# Fitting a minibinder to the strands and loops of RidA

This site on RidA, an enamine deaminase from Alphaproteobacteria, posed a mixed chemical problem. Its strands and loops presented polar backbone groups beside hydrophobic and charged side chains, and any polar group that a binder covers needs a partner to replace water.

Target sequence: MKSRSLVVPAELFDSRQYGFAQVAVVSTPLGRAVHVSGQVAWDADQNIVGPGDVGRQLEKSLDNLAAALASVGATLDQVGALSLYIRQSHIGEGKAISAALRAKFGDNPPCATWIGVTSLADEQFLIEVEPSVVFLDSGTTKTSP

Starting binder: EKLVTIAAVDIFKKNGNRQSLVDYVDFENDDGSVEEFIAEFLSENGDADDYEIQIDYIQRYVD

Co-folded model of the target and the binder:
């Protein structure tokens, strides 16, 4: 029995060339869970957006997350928790990080954990965003005639 | 509450080697209802070659 389906959003680069999926949908007794790989400030052609600017990178990473969620009909409002992996050099820029979060989530923020890290996959990445606790809305349920 | 078997049907639209989830439907009993749903979906949405359909069977407690 297959319990997981992979999605490759059109707005994101095809991560399978690096051995991972951008989005997975998992059928569970509680509904369809959505898993999204950590998002960074790349555009679809893998160009860095906002070099040196952690707030701009967080904004782009959240835009990428929204695009990944949209590929399965979900939105940022359905994210229960975020992990923010912040390069050690920029962990002190909390005002810029908070401003980007408030701009995206307004009065409905997810839970969040902020973690300082030595490095991310590319030296130019200052922040990576990993969502958790994402479920699709209930689908239509049908019974036999 | 009782435990029922759900046919969880997911419909993906293909775009080259990529795909997106465009519909999902649960069926509490599959005595042909899944086949009818798929046939109706395809009749309303064009070429069957543009879609990938995944079916998982899961158990769920219902009241």
């Amino acid at each position: 029995m297959k319990s997981r389906s992979l999605v490759v959003p059109a707005e994101l680069f095809d991560s399978r060339q690096y051995g991972f999926a951008q989005v997975a949908v998992v059928s569970t007794p509680l509904g369809r869970a959505v898993h999204v790989s950590g998002q960074v400030a790349w555009d679809a052609d893998q160009n860095i957006v906002g070099p040196g600017d952690v707030g701009r990178q967080l904004e782009k990473s959240l835009d990428n997350l929204a695009a990944a969620l949209a590929s399965v009909g979900a939105t940022l409002d359905q994210v229960g928790a975020l992990s923010l992996y912040i390069r050690q050099s920029h962990i002190g820029e909390g005002k810029a990080i908070s401003a980007a979060l408030r701009a995206k989530f307004g009065d409905n923020p997810p839970c969040a954990t902020w973690i300082g890290v030595t490095s991310l996959a590319d030296e130019q990445f200052l922040i990576e965003v990993e969502p958790s606790v994402v479920f699709l809305d209930s689908g239509t349920t049908k019974t036999s005639p | 509450e009782k435990l029922v078997t759900i046919a969880a049907v997911d419909i993906f639209k293909k775009n080259g080697n990529r795909q997106s989830l465009v519909d999902y439907v649960d069926f509490e009993n599959d005595d042909g209802s899944v086949e009818e749903f798929i046939a109706e979906f395809l009749s309303e949405n064009g070429d069957a070659d543009d879609y990938e359909i995944q079916i998982d069977y899961i158990q769920r407690y219902v009241d």

All structures here were predicted, and effects on binding were computed from the modelled interfaces rather than measured.

Initially, the binder's second strand made backbone hydrogen bonds with target Val8, Ser71, Thr140 and Lys142, while binder Asp10 and Asp26 formed salt bridges with target Arg32. A script chose substitutions in the binder, building each mutant from the best design so far, called the parent.

## Q19W and S20T

The predicted effect of Q19W with S20T was positive. On the binder's second strand, Trp19 kept glutamine's hydrogen bonds to target Leu6 and Val8 and added packing against both and Arg16. Binder Thr20, a methyl group larger than serine, settled against target Pro9 and Ser71. Either could have helped by burying more surface, and both were carried forward.

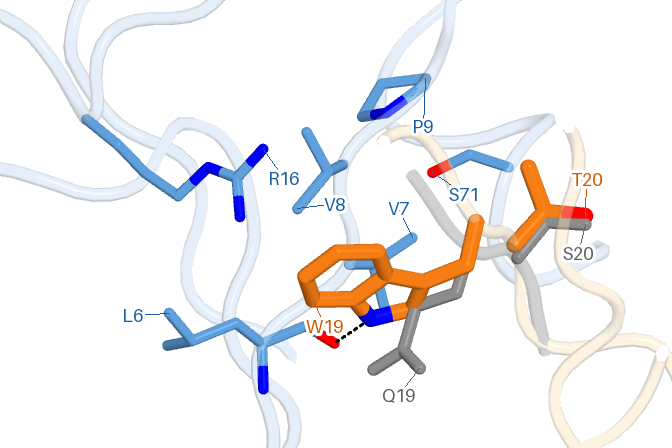
Q19W and S20T, with old side chains gray, new ones orange and target residues, including Leu6, Val8, Pro9, Arg16 and Ser71, blue. These views use one predicted model apiece and draw its polar contacts as dashes; the description keeps to bonds found in a majority of the models.

## V9Y, L21Q and D30A

Together, V9Y, L21Q and D30A had a strongly negative predicted effect, leaving no reliable binding pose. In the parent, Leu21 rested on target Val72, first-strand Val9 hydrogen-bonded through its backbone to target Arg32, and loop residue Asp30 had no steady contact. Making a hydrophobic contact polar may have hurt, as may tyrosine's bulk. The parent stayed.

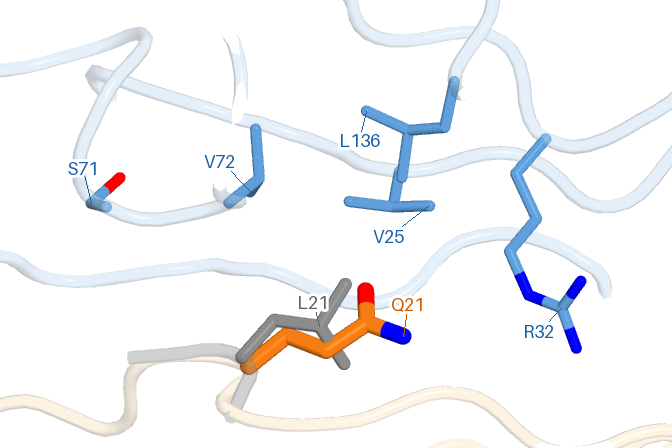
L21Q laid onto the parent's pose, near target Val25, Ser71 and Val72.

## S33Y, E52D and Q59D

S33Y, E52D and Q59D gave a positive predicted effect and were all kept. In the binder's helix, Ser33 had only grazed target Ser144, whereas the larger tyrosine lay against Ser144 and Pro145. The new third-strand aspartates made little or no contact. Tyrosine's reach was a plausible explanation, although contacts also shifted elsewhere.

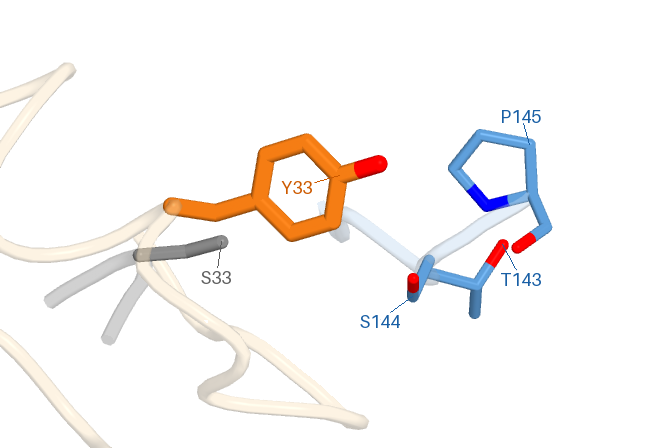
S33Y beside target Thr143, Ser144 and Pro145.

## Y33F and I58E

For Y33F with I58E, the prediction was strongly negative, and neither was retained. Binder Phe33 still touched target Ser144 but lost Pro145. On the third strand, binder Glu58 replaced isoleucine's packing against target Ser27 with a hydrogen bond, which may not have repaid the cost of partly burying a charge.

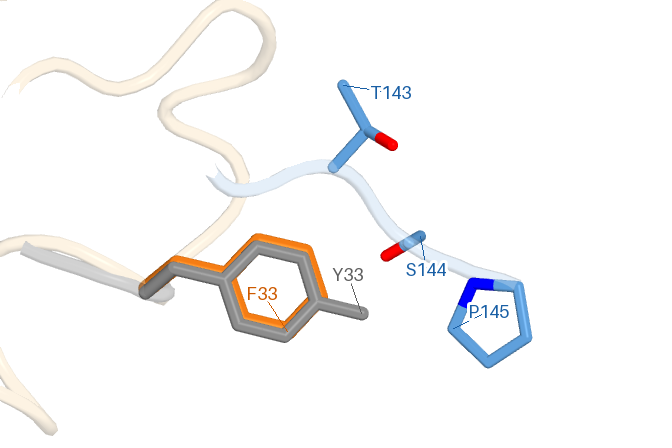
Y33F with target Thr143, Ser144 and Pro145.

## I6V and V25G

The mutant carrying I6V and V25G became the parent, with a positive predicted effect. Binder position 6, on the first strand, had no steady contact before or after. On the second strand, Val25 had leaned on target Thr140, while Gly25 made a backbone hydrogen bond to target Arg32. Binder Phe37 now met Thr140, suggesting that removing a side chain allowed a closer fit.

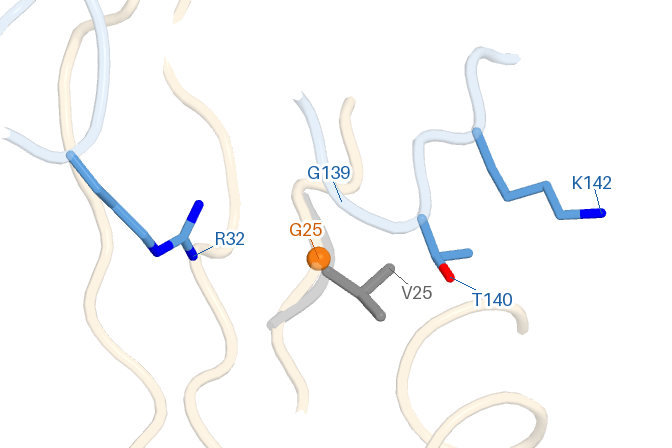
V25G near target Arg32, Gly139, Thr140 and Lys142.

## Y24T, F27Y and D59E

Combining Y24T, F27Y and D59E was strongly negative in the prediction, and the mutant, which could not be placed confidently, was dropped. The parent's second-strand Tyr24 had covered target Arg32, Leu136 and Gly139 and hydrogen-bonded to the Asp137 backbone, a span probably beyond threonine. Binder Phe27 had also contacted target Thr140 and Lys142, so its replacement could have contributed. Binder Asp59 had been peripheral.

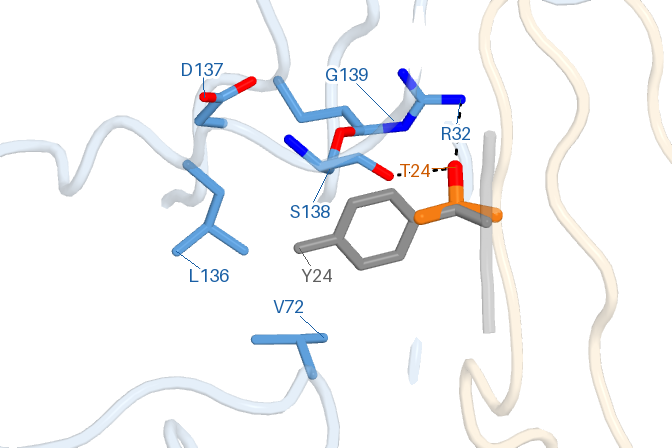
Y24T with target Arg32, Val72 and Leu136 through Gly139.

## W19Q

On its own, the reversion W19Q had a strongly negative predicted effect. Binder Gln19 preserved the hydrogen bonds to target Leu6 and Val8 but lost the packing against them and Arg16, and neighbouring binder residues lost contacts too. This isolated tryptophan's value, which most likely came from its broad ring. Trp19 stayed.

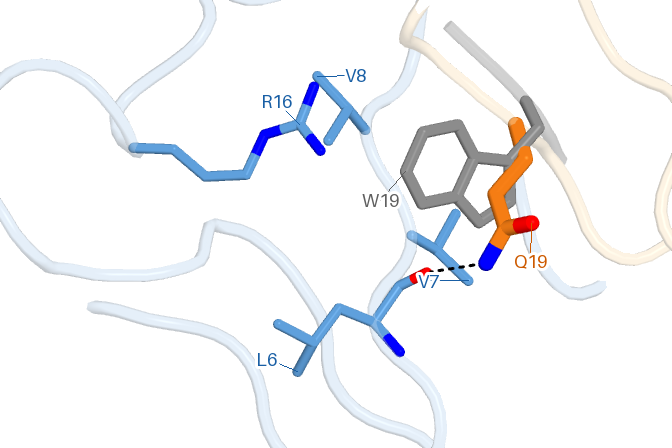
W19Q beside target Leu6, Val7, Val8 and Arg16.

## I58V

I58V had a positive predicted effect and was adopted. Binder Ile58 had by now only brushed target Ser27 and Thr28, and valine brushed Ser27 alone. Meanwhile, binder Arg60 gained a hydrogen bond to Ser27, so the smaller side chain may have helped by making room for a neighbour.

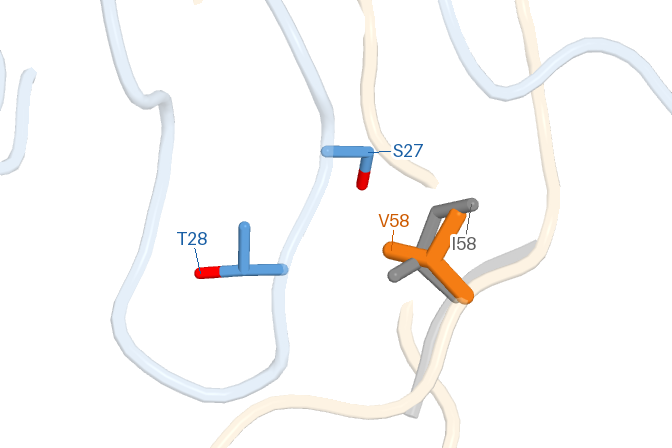
I58V next to target Ser27 and Thr28.

## L3R and W19Y

A large negative predicted effect followed L3R and W19Y, and the parent stood. Binder Tyr19 kept the backbone pairing with target Val8 but lost tryptophan's packing and its hydrogen bond to target Leu6. On the first strand, binder Arg3 lost only a faint contact with target Pro29. An aromatic ring alone therefore seemed insufficient at position 19, though L3R could have shared the cost.

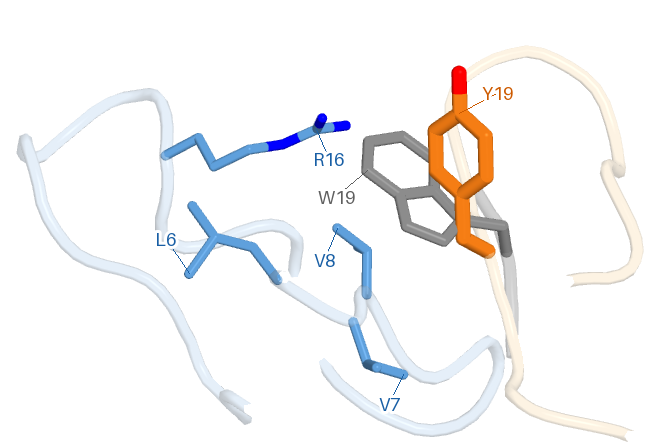
W19Y with target Leu6, Val7, Val8 and Arg16.

## L21E, Y24E and D56N

The predicted effect of L21E, Y24E and D56N was strongly negative, with no dependable pose, and they were discarded. Carboxylates replaced binder side chains that had covered target Val72 and Leu136, and such hydrophobic surfaces probably offered poor compensation for stripping water from a charge. Binder Asp56, on the third strand, had scarcely reached target Lys2.

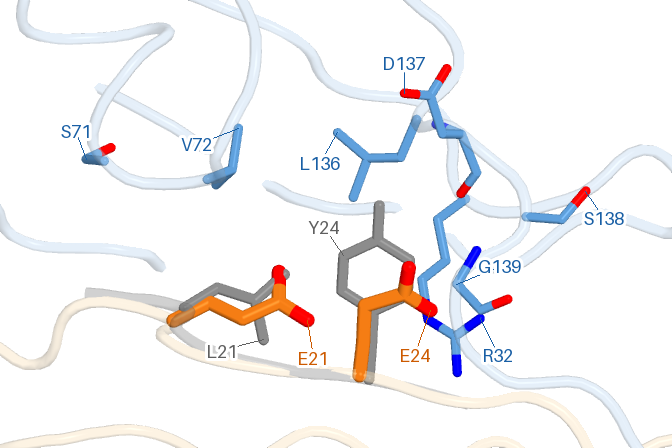
Y24E and L21E laid onto the parent's pose, near target Arg32, Ser71, Val72 and Leu136.

## D10S, R18H and R60E

D10S, R18H and R60E came out strongly negative in the prediction, without a trustworthy pose, and were rejected. Binder Asp10 had paired with target Arg32, and binder Arg60 had hydrogen-bonded to target Ser27 and Thr28. The binder's second-strand Arg18 had formed a salt bridge with target Asp14 while bonding to the Pro9 and Leu12 backbone, a network that the shorter, mostly neutral histidine was unlikely to reproduce. Any of these losses could have mattered.

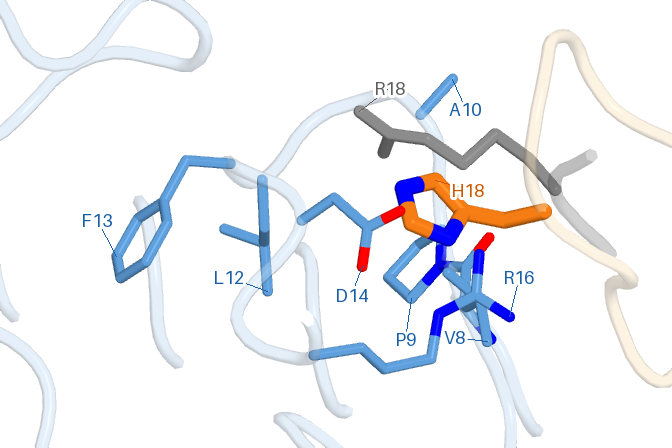
R18H laid onto the parent's pose, near target Pro9, Ala10, Leu12 and Asp14.

## Y24W and R60Q

With Y24W and R60Q, the predicted effect was negative, leaving the parent in place. Binder Trp24 preserved the hydrogen bonding and much of tyrosine's packing, except against target Asp137 and Ser138. Binder Gln60 lost arginine's hydrogen bonds to target Ser27 and Thr28. Either the different ring shape or the shorter reach might explain the decline.

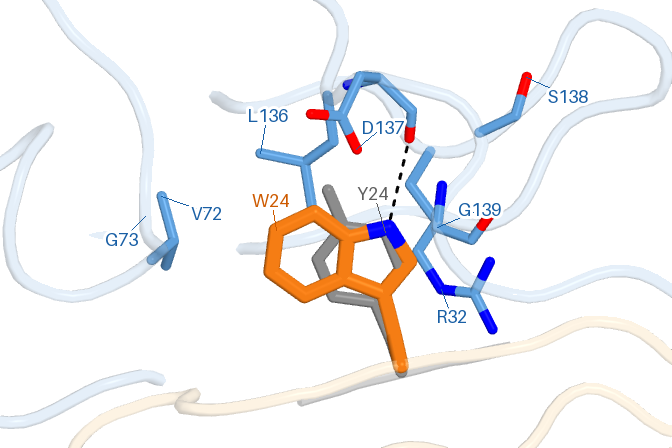
Y24W among target Arg32, Val72 and Leu136 through Gly139.

## D26N, D30T and Y61H

D26N, D30T and Y61H were set aside after a strongly negative predicted effect. Neutral binder Asn26 exchanged the salt bridge to target Arg32 for hydrogen bonds with Arg32, Thr28 and Pro29. On the binder's third strand, His61 lost tyrosine's contacts with target Pro29 and Leu30, and binder Arg60 lost its hydrogen bonds. Binder Thr30 made no steady contact. The new bonds apparently could not offset these losses.

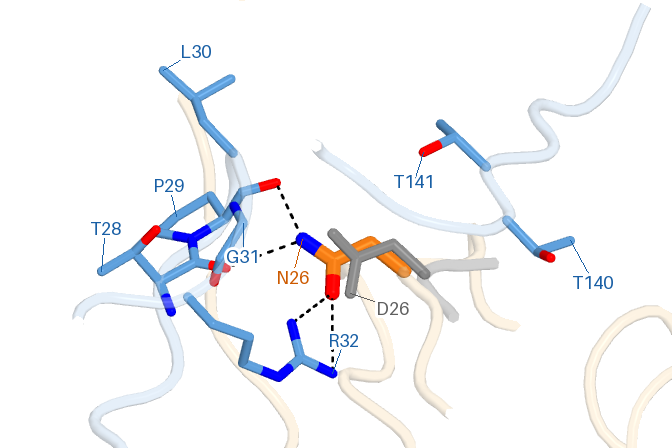
D26N near target Thr28, Pro29, Arg32 and Thr140.

## D30E

The predicted effect of D30E was essentially neutral. Neither acid made a lasting target contact from this binder loop, which probably explained why extra length mattered little. The parent kept Asp30.

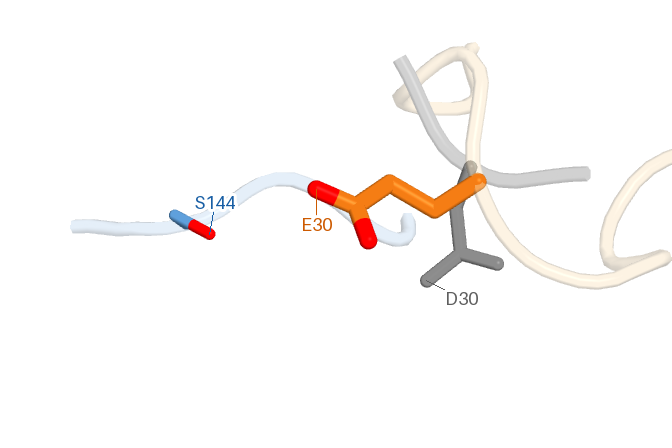
D30E shown with target Ser144.

## E28Q and Q54E

E28Q with Q54E left predicted binding about unchanged and was not carried forward. In the binder's loop, Gln28 kept the backbone pairing with target Lys142 and packing against Thr143, neither of which required a charge. Third-strand Glu54 gained a salt bridge to target Lys2 and a hydrogen bond to Ser5, yet these additions brought no net benefit.

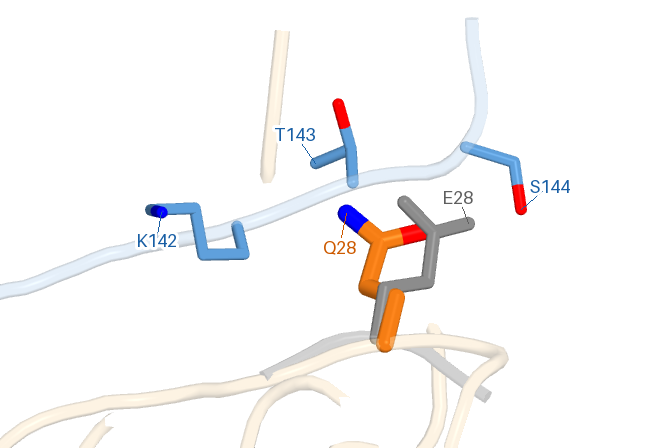
E28Q beside target Lys142, Thr143 and Ser144.

## L3V, T20V and Y24I

The prediction for L3V, T20V and Y24I was strongly negative, so none was kept. Binder Val20 touched the same residues as threonine, and binder Val3 lost only a marginal contact. Binder Ile24, however, lost the hydrogen bond to the target Asp137 backbone and the packing against Asp137 and Ser138. Its shorter, purely nonpolar side chain was the likeliest cause.

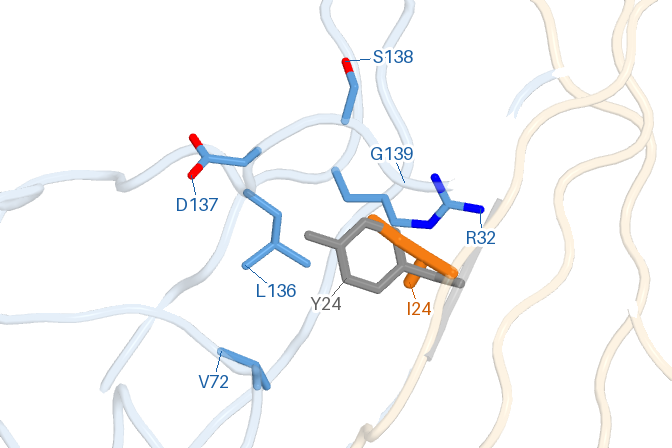
Y24I with target Arg32, Val72 and Leu136 through Gly139.

## D26P, E36K and R60Q

D26P, E36K and R60Q produced a large negative predicted effect, and the parent remained. Binder Pro26 lost both the salt bridge to target Arg32 and the backbone pairing with Thr140 and Lys142, consistent with proline lacking a charge and a backbone NH. Binder Gln60 contacted target Pro29 instead of Ser27, Thr28 and Gly31. Position 36 in the binder's helix had no steady contact either way.

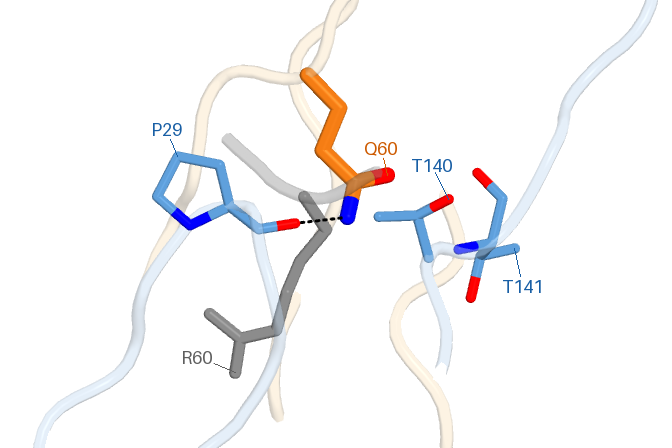
R60Q, with the parent laid onto the mutant's pose, near target Pro29, Thr140 and Thr141.

## D10N, E28D and R60P

For D10N, E28D and R60P, the predicted effect was negative, and the mutant was not adopted. Binder Asn10 traded its salt bridge for hydrogen bonds to target Ser27 and Arg32. Binder Pro60 lost arginine's hydrogen bonds, and adjacent Tyr61 lost its backbone pairing with target Pro29. These changes seemed to outweigh the new bonds between binder Asp28 and target Ser144.

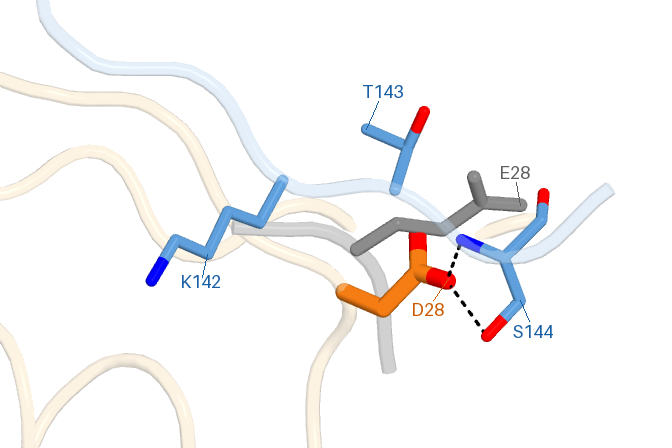
E28D beside target Lys142, Thr143 and Ser144.

## The resulting design

The best design overall was the I58V mutant, which also carried I6V, Q19W, S20T, V25G, S33Y, E52D and Q59D. Relative to the start, the predicted effect was strongly positive, and the interface was modelled with confidence.

Final binder: EKLVTVAAVDIFKKNGNRWTLVDYGDFENDDGYVEEFIAEFLSENGDADDYDIQIDYVDRYVD

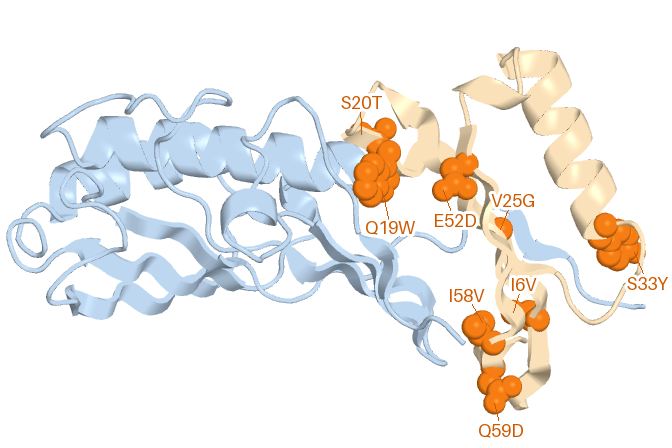
The whole final complex, with the target pale blue, the binder pale orange and side chains that differ from the start as orange spheres.

## What this target wanted from a binder

The predictions favored a binder whose second strand paired with the target backbone and covered the adjoining surface. The clearest preference was tryptophan at binder position 19, against target Leu6, Val8 and Arg16. Evidence from combined substitutions also supported hydrophobic Leu21 against target Val72, and Tyr24, which both covered target Leu136 and hydrogen-bonded to the Asp137 backbone.

The favored charges had specific partners: binder Asp10 and Asp26 at target Arg32, binder Arg18 at target Asp14, and binder Arg60 at target Ser27 and Thr28. Aromatic binder residues Phe27, Tyr33 and Tyr61 extended the packing, although none of these charged or aromatic positions was tested alone. Smaller side chains suited binder position 58, as valine, and probably position 25, as glycine.

The predictions disfavored mutants that made binder position 21 polar, removed the ring at 24, neutralized the acids facing target Arg32, or put proline into a contacting strand. Extra polar contacts at the rim were no reliable gain, and did not make up for losses at these anchors.